Editing a minibinder against the transcriptional repressor NrdR

The starting design was a 92-residue minibinder modelled against NrdR from a bacterium of the FCB group. It sat with its fourth strand paired along the target's backbone and its third helix lying across the target's sheet. All structures and binding effects described here were computed, and none was measured.

Target sequence: MKCPQCDQPDTRVIDSRPLTKEIGIRRRRECSACGYRFTTYEYIALSPVLVIKSNGTREEFNREKLMHSIQLSCTKRPVSLKTIQNITLEIEQKIEQLGLSEVKSSFIGEEVIHRLRQIDKVAYIRFASVYHEFKDVTEFKEEIKVLEENA

Starting binder sequence: GLEAYLRRNAFGLIKVNYRENGSSERRPLYAVIDANGNILYISEEEYRELARKYRRRYFRDMDGSEEEAREFLRILARMPAFRRELRRRARQ

Structure prediction before any mutation:
Amino acid sequence: MKCPQCDQPDTRVIDSRPLTKEIGIRRRRECSACGYRFTTYEYIALSPVLVIKSNGTREEFNREKLMHSIQLSCTKRPVSLKTIQNITLEIEQKIEQLGLSEVKSSFIGEEVIHRLRQIDKVAYIRFASVYHEFKDVTEFKEEIKVLEENA
Amino acid sequence: GLEAYLRRNAFGLIKVNYRENGSSERRPLYAVIDANGNILYISEEEYRELARKYRRRYFRDMDGSEEEAREFLRILARMPAFRRELRRRARQ
């Protein structure tokens, strides 16, 4: 760990103690280069699942972000907030059941599409049109035709 | 075996990614900590197998030595608050 005073990377732990009110430890550290002493607070966290975006970048799975994206596709549709929340929860649970540290955004997108297709065809097409730019325009055109016939 | 024990006991799966001073690379340390304060260090393959079956996974990224990572886990395993957290999650 880098020293906050001189920025040298060689610091050592001189004392470690458990925190009293939180799940974590407090450490005293000393820089080998300049002798500066400082305190670090160190915690354990539940593992986040990382989402691999289509451009190869990674971000943490965020339940609220997923729910908001579904809500946008359901704008002015007869789809309750409770239904949207249930879809979000089911997808989160499925991701957790995989036990993987990373999932592709395409997996999450397919899970949303599968569920919206059963609930509201307009919401499904709205979501799919934004999402499927990564796949095949022909498939989107076919789904749009089905929606137009049923509208 | 290990799975039979884990099915009867509250526990957490732990991954600590540590980076030694001067290293450009983080290295993983995998462990199981139960609510009785026991620590079992496991291989990556064992961790992946258990992580497919159990959602009680914890992590920490840190700059420091493997010994600092192991000490962190020893202190964590002795904390009553962490043991209570493990028991609470075992009921979910």
């Amino acid at each position: 760990m880098k020293c906050p005073q001189c920025d040298q990377p060689d610091t050592r732990v001189i004392d470690s103690r458990p925190l009293t009110k939180e799940i974590g430890i407090r450490r005293r550290r000393e820089c080998s280069a300049c002798g500066y002493r400082f305190t670090t607070y160190e915690y354990i966290a539940l593992s986040p699942v990382l989402v691999i975006k289509s451009n190869g970048t990674r971000e943490e799975f965020n339940r609220e972000k997923l729910m908001h994206s579904i809500q946008l596709s359901c704008t002015k549709r007869p789809v309750s907030l409770k239904t949207i929340q249930n879809i979000t929860l089911e997808i989160e649970q499925k991701i957790e059941q995989l036990g993987l540290s990373e999932v592709k955004s395409s997996f999450i997108g397919e899970e949303v599409i599968h569920r919206l297709r059963q609930i509201d065809k307009v919401a499904y097409i709205r979501f799919a049109s934004v999402y499927h730019e990564f796949k095949d325009v022909t498939e989107f055109k076919e789904e749009i035709k089905v929606l137009e016939e049923n509208a | 075996g290990l799975e039979a024990y884990l099915r009867r006991n509250a526990f957490g799966l732990i991954k600590v990614n540590y980076r030694e001073n001067g290293s450009s690379e983080r290295r993983p340390l995998y462990a199981v900590i139960d609510a009785n304060g026991n620590i079992l260090y496991i291989s990556e393959e064992e961790y992946r197998e258990l992580a497919r079956k159990y959602r009680r996974r914890y992590f920490r990224d840190m700059d420091g030595s493997e010994e600092e990572a192991r000490e962190f886990l020893r202190i964590l395993a002795r904390m009553p608050a962490f043991r209570r957290e493990l028991r609470r999650r075992a009921r979910q």

Binder R57 and F59 formed backbone hydrogen bonds with target S47 and A45. Binder F72, I75, L76, M79 and F82 covered a largely nonpolar patch that included target P18, I23, I25 and I44, while binder E68 and E71 formed salt bridges with target R29 and R27. Each variant was made from the running best and compared with it, and every edit refers to the binder.

The first variant combined R57L and E71D. R57 had paired with target S47, formed a salt bridge with E96 and hydrogen-bonded to the backbone of G99 and L100; E71 had bonded to target S16 and R27. The variant ranked lower. L57 only grazed target A45 and L46, and the shorter D71 held R27 but lost S16. Either loss of polar contacts could have been responsible.

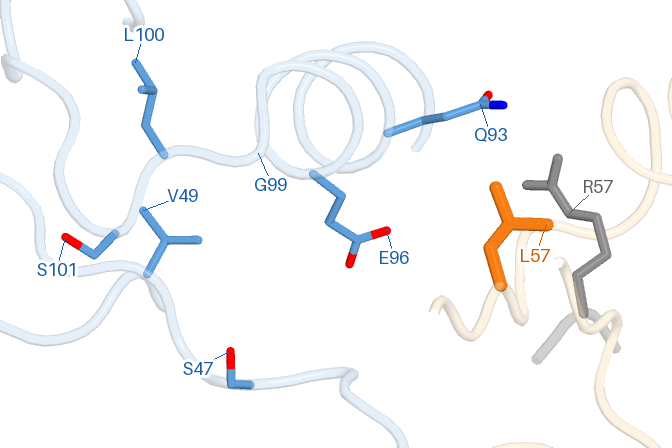
R57L near target S47, E96, G99 and L100, with the old side chain in gray, the new one in orange and target residues in blue. In every panel, a dashed line is a polar contact in that particular model; the discussion ignores those that don't recur across predictions.

Next came R60V in the fourth strand, where arginine had formed a salt bridge with target E42 and a hydrogen bond to the backbone of Y43. This ranked higher and became the running best. Valine made only slight contact with those residues, so its own contacts did not explain the gain. Its branched side chain favors strand geometry and may have steadied this segment.

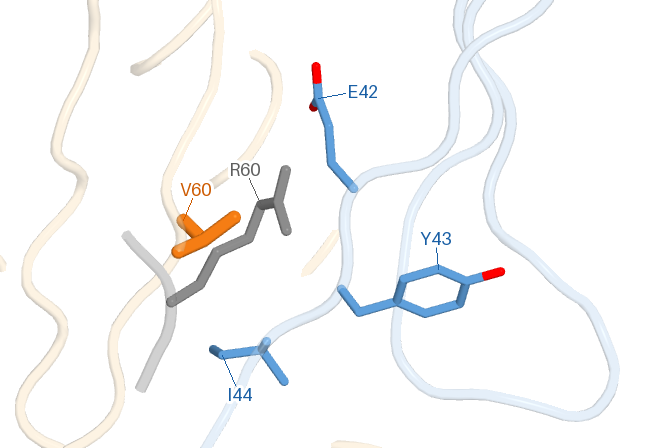
R60V beside target E42, Y43 and I44.

E68L and F82V were then tried together. E68, in the third helix, had rested on target V13 and made a backbone hydrogen bond with R27, and F82, in the fourth helix, had covered target I23 and I44. The pair ranked far lower, and the binder could not be placed reliably. Removing an acid near target arginines or shrinking a nonpolar contact might each have done harm.

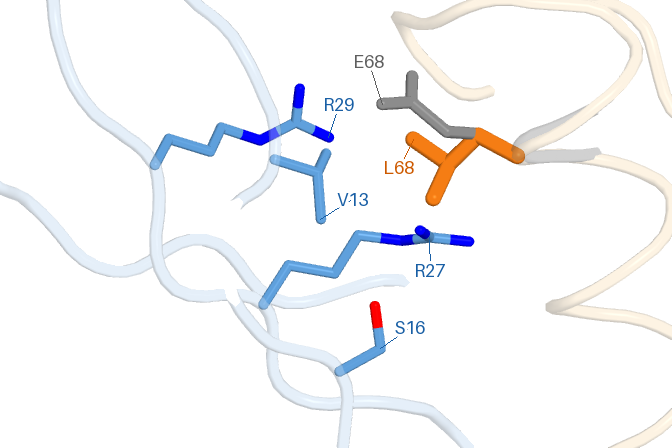
E68L, laid onto the earlier design's pose, near target V13, R27 and R29.

Another variant carried R55L and D63S. Loop residue R55 had lain against target E96, G99, L100 and S101, forming a salt bridge with E96; strand residue D63 had touched target M1 and made a backbone hydrogen bond with R29. The result ranked far lower. S63 kept both interactions, whereas L55 merely brushed target L100, and binder A51 lost its bond to target S101. This suggested a loosened loop, although neither edit was isolated.

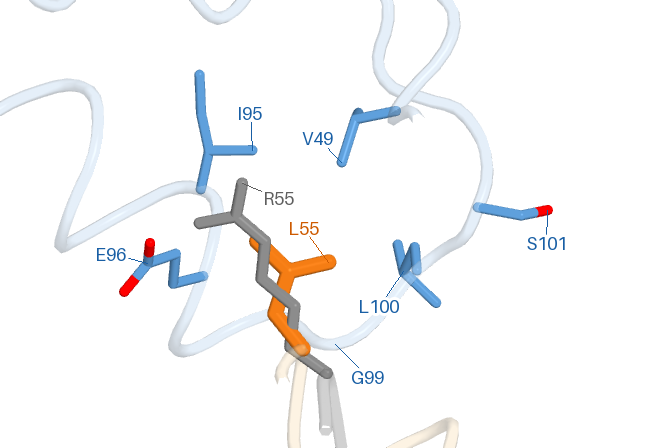
R55L near target E96, G99, L100 and S101.

M62G and D63Y changed neighbors in the fourth strand, where M62 had leaned on target E42 and D63 had contacted target M1 and R29. Together they ranked lower. Y63 spread over target M1, T40 and E42 but lacked the R29 bond, G62 hardly reached E42, and binder N21 lost its hydrogen bonds to target M1 and T11. Flexible glycine may have weakened the strand, or bulky tyrosine may have displaced nearby contacts.

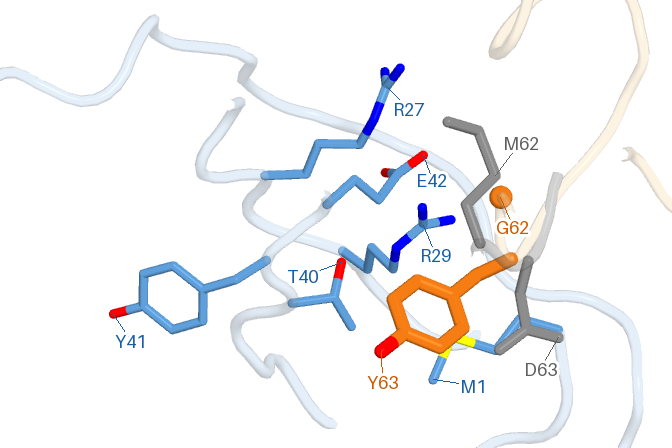
D63Y and M62G near target M1, R29, T40 and E42.

R52K and R55F both fell in the loop before that strand. R52 had made a backbone hydrogen bond with target S101 while sitting near the like-charged target R58, and R55 had contacted target E96 and G99 through S101. This variant ranked about level and was not kept. K52 had no lasting target contact, and F55 rested on target G99. The E96 salt bridge was apparently dispensable here, unless relief of repulsion at position 52 offset its loss.

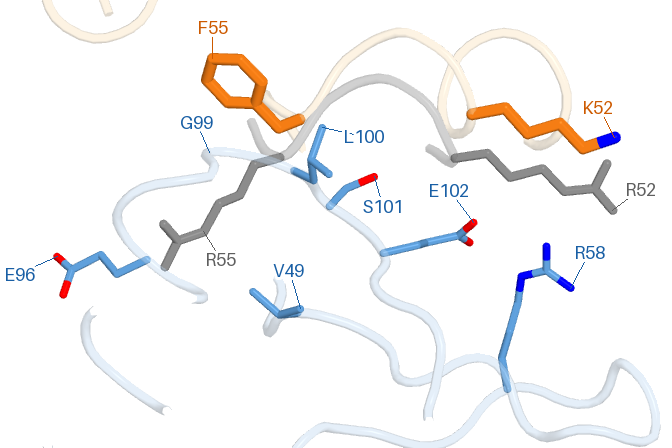
R55F and R52K near target R58, E96, G99 and S101.

The following variant joined R55T with V60F, replacing the arginine beside target E96 and the valine that lightly touched target E42 and Y43. It ranked far lower, with no dependable binding arrangement. Threonine may have been too short for the loop contacts, or phenylalanine too large for the strand site.

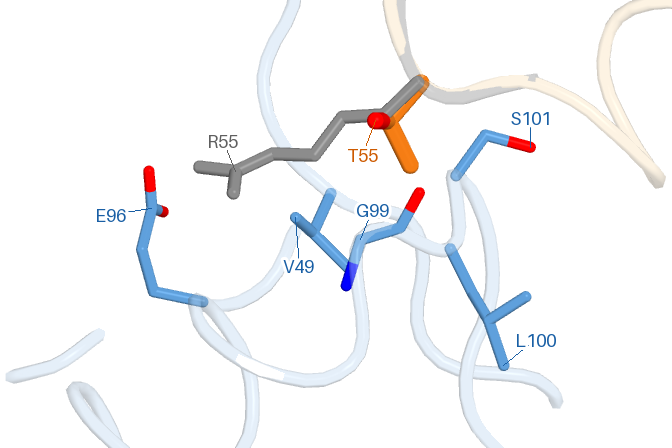
R55T, laid onto the earlier design's pose, near target E96, G99, L100 and S101.

Q92R changed the binder's C-terminal residue, which had no persistent contact with the target. The ranking was essentially unchanged, and the running best stayed. Arginine found no steady partner either, which probably explained the indifference.

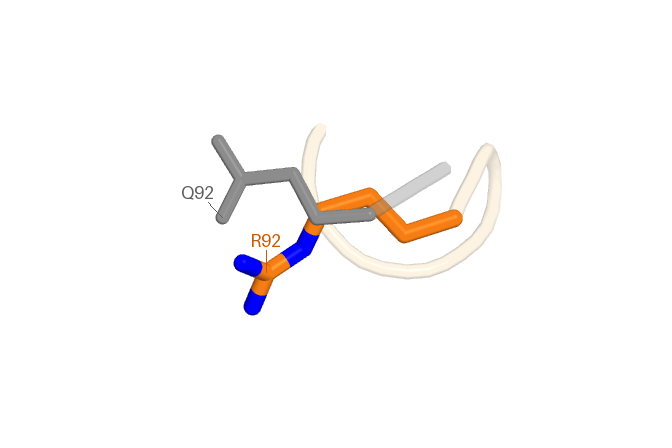
Q92R, with no target residue close enough to be drawn.

F72N was paired with R89Y. In the third helix, F72 had pressed against target I25 and E42; in the fourth, R89 had lain on target L46. This combination ranked far lower and left the binder's placement uncertain. A small polar asparagine would be a poor substitute for an aromatic ring over isoleucine, though R89Y may have contributed too.

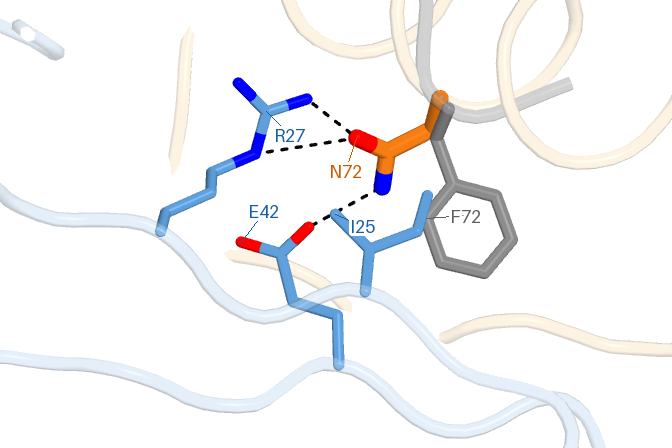
F72N near target I25, R27 and E42.

A51G and R57Q came next. A51, in the second helix, had made a backbone hydrogen bond with target S101, and R57 had paired with target S47 while also contacting P48 and S101. The variant ranked far higher, and both edits joined R60V in the running best. G51 scarcely touched the target and Q57 kept the S47 pairing, but binder K53 now bonded backbone to backbone with target S101, and binder Y54 settled on target L100. Glycine's flexibility, glutamine's smaller size or both may have let the loop seat better.

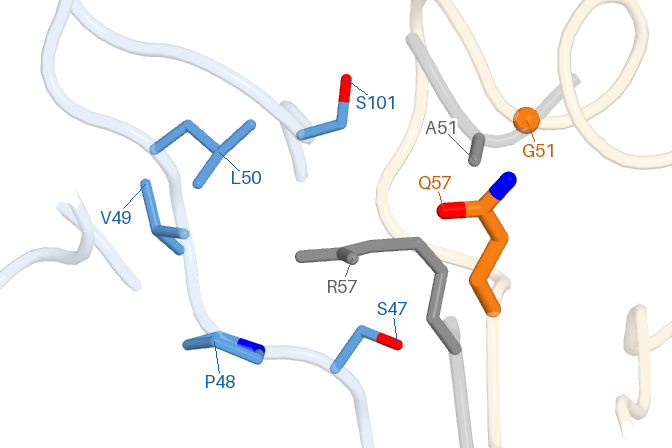
R57Q and A51G near target S47, P48, V49 and S101.

On this new background came V60A and M79K. V60 had been resting on target E42 and Y43, and loop residue M79 on target P18 and I23. These edits ranked far lower. A60 just skimmed target Y43 and I44, while K79 kept I23 and bonded to the backbone of target L19 and E22 but left P18. Binder K53 also lost target S101. The added hydrogen bonds probably could not make up for poorer nonpolar packing or weaker strand preference.

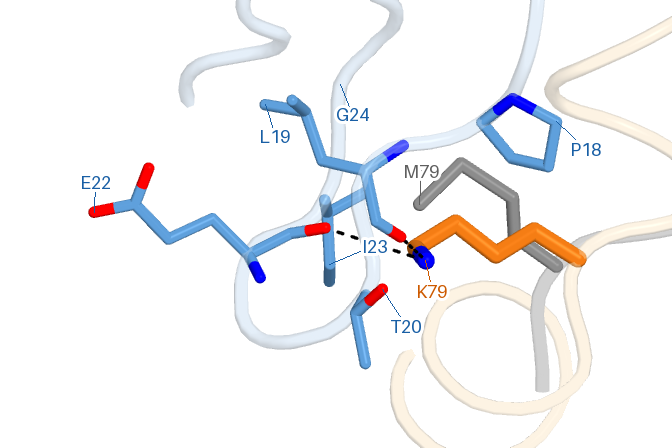
M79K near target P18, L19, E22 and I23.

N21D and Q57D each introduced an acid. Loop residue N21 had hydrogen-bonded to the backbone of target M1 and T11, and Q57 had paired with target S47. The variant ranked far lower. D57 preserved the pairing, but D21 lost T11 and sat near the negative target D10, and binder K53 and Y54 came away from target S101 and L100. Charge repulsion and a disturbed loop were both plausible causes.

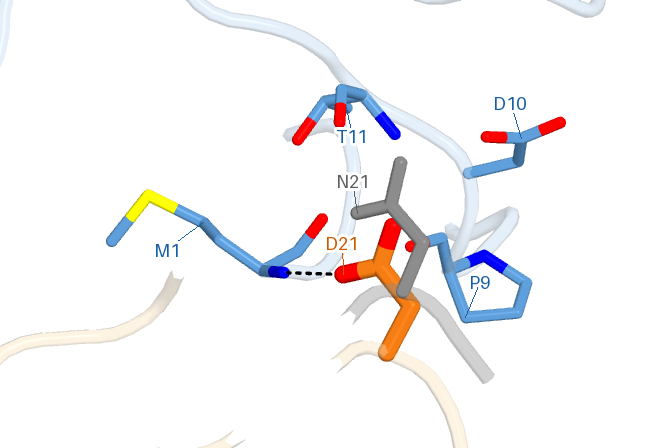
N21D near target M1, P9, D10 and T11.

E85F and R89N altered the fourth helix. E85 had only glanced off target I23, while R89 had rested on target L46 and formed a salt bridge with E96. This pair ranked far lower. F85 lay against I23, but N89 made no stable contact, and binder K53 again lost target S101. Asparagine probably lacked the reach and charge to replace arginine, although the effect of E85F was not separated.

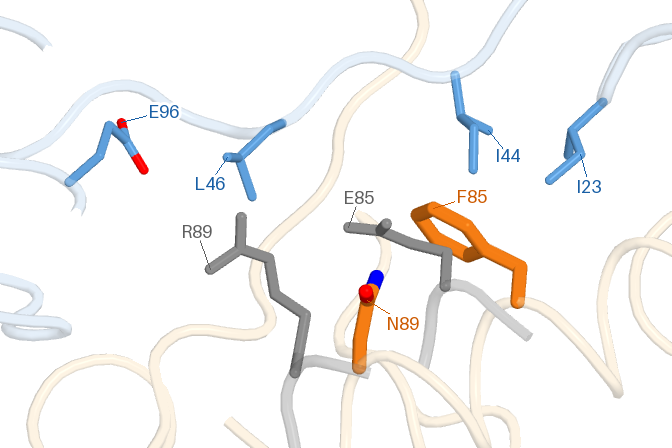
E85F and R89N near target I23, L46 and E96.

R55Q was tried alone. By then R55 lay against target L46, P48, V49 and S101, hydrogen-bonded to the backbone of S47 and G99, and formed a salt bridge with E96. The variant ranked lower. Q55 retained the hydrogen bonds and the L46 and V49 contacts but lost P48, S101 and the salt bridge. Given the earlier tolerance of R55F alongside R52K, side-chain size may have mattered as well as charge.

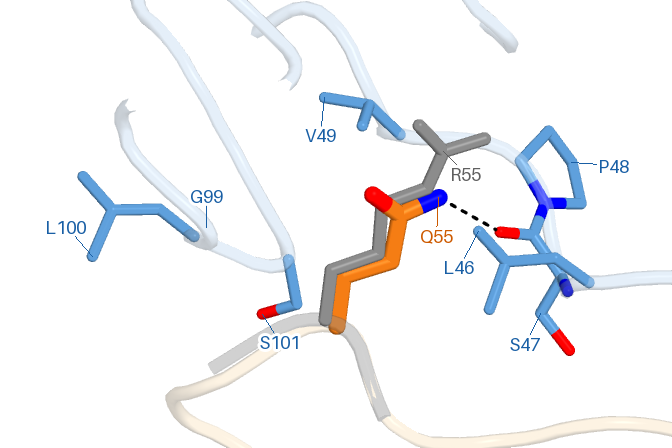
R55Q near target L46, S47, P48, V49 and G99.

D63S and E71D were combined at sites where D63 had contacted target M1 and R29, and E71 target S16 and R27. The variant ranked lower. S63 kept only M1 and D71 only R27, and binder I75 lost target S16. The same S16 contacts had vanished with E71D before, suggesting that aspartate was too short, but neither edit was ever tested alone.

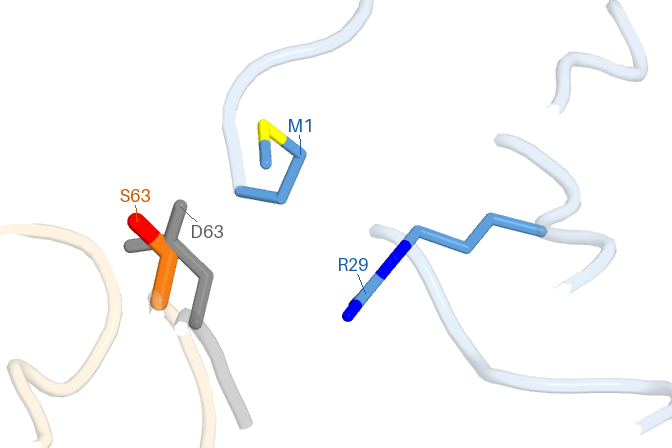
D63S near target M1 and R29.

The best design overall carried A51G, R57Q and R60V. It ranked far higher than the start, and its interface was predicted with confidence.

Final binder sequence: GLEAYLRRNAFGLIKVNYRENGSSERRPLYAVIDANGNILYISEEEYRELGRKYRRQYFVDMDGSEEEAREFLRILARMPAFRRELRRRARQ

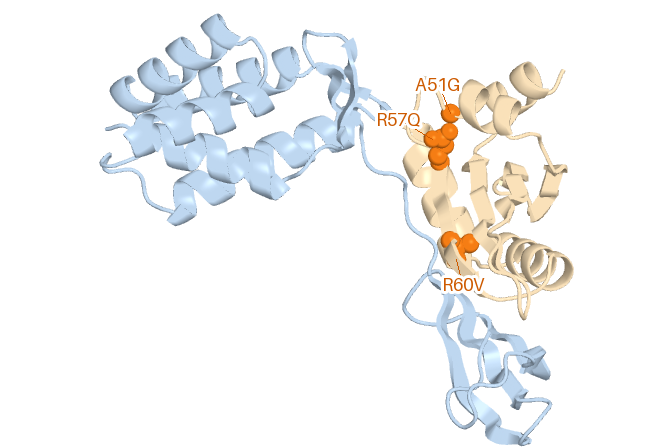
The whole final complex, with the target in pale blue, the binder in pale orange and side chains that differ from the start as orange spheres.

For this target, the predictions favor a binder strand paired with target A45 and S47 through positions 59 and 57, with glutamine at 57 and compact, branched valine at 60. Glycine at 51, accompanying that glutamine, went with a loop that held target L100 and S101 through binder Y54 and K53. They also favor keeping large nonpolar side chains at binder 72, 79 and 82 over target P18, I23, I25 and I44, long arginines at 55 and 89 near target L46 and E96, glutamates at 68 and 71 near target R27, aspartate at 63, and neutral asparagine at 21. They disfavor an acid beside target D10, glycine within the pairing strand, and small or charged replacements over the nonpolar patch. Because most edits came in pairs, these preferences remain inferences, with the most direct support for valine over arginine at 60 and arginine over glutamine at 55.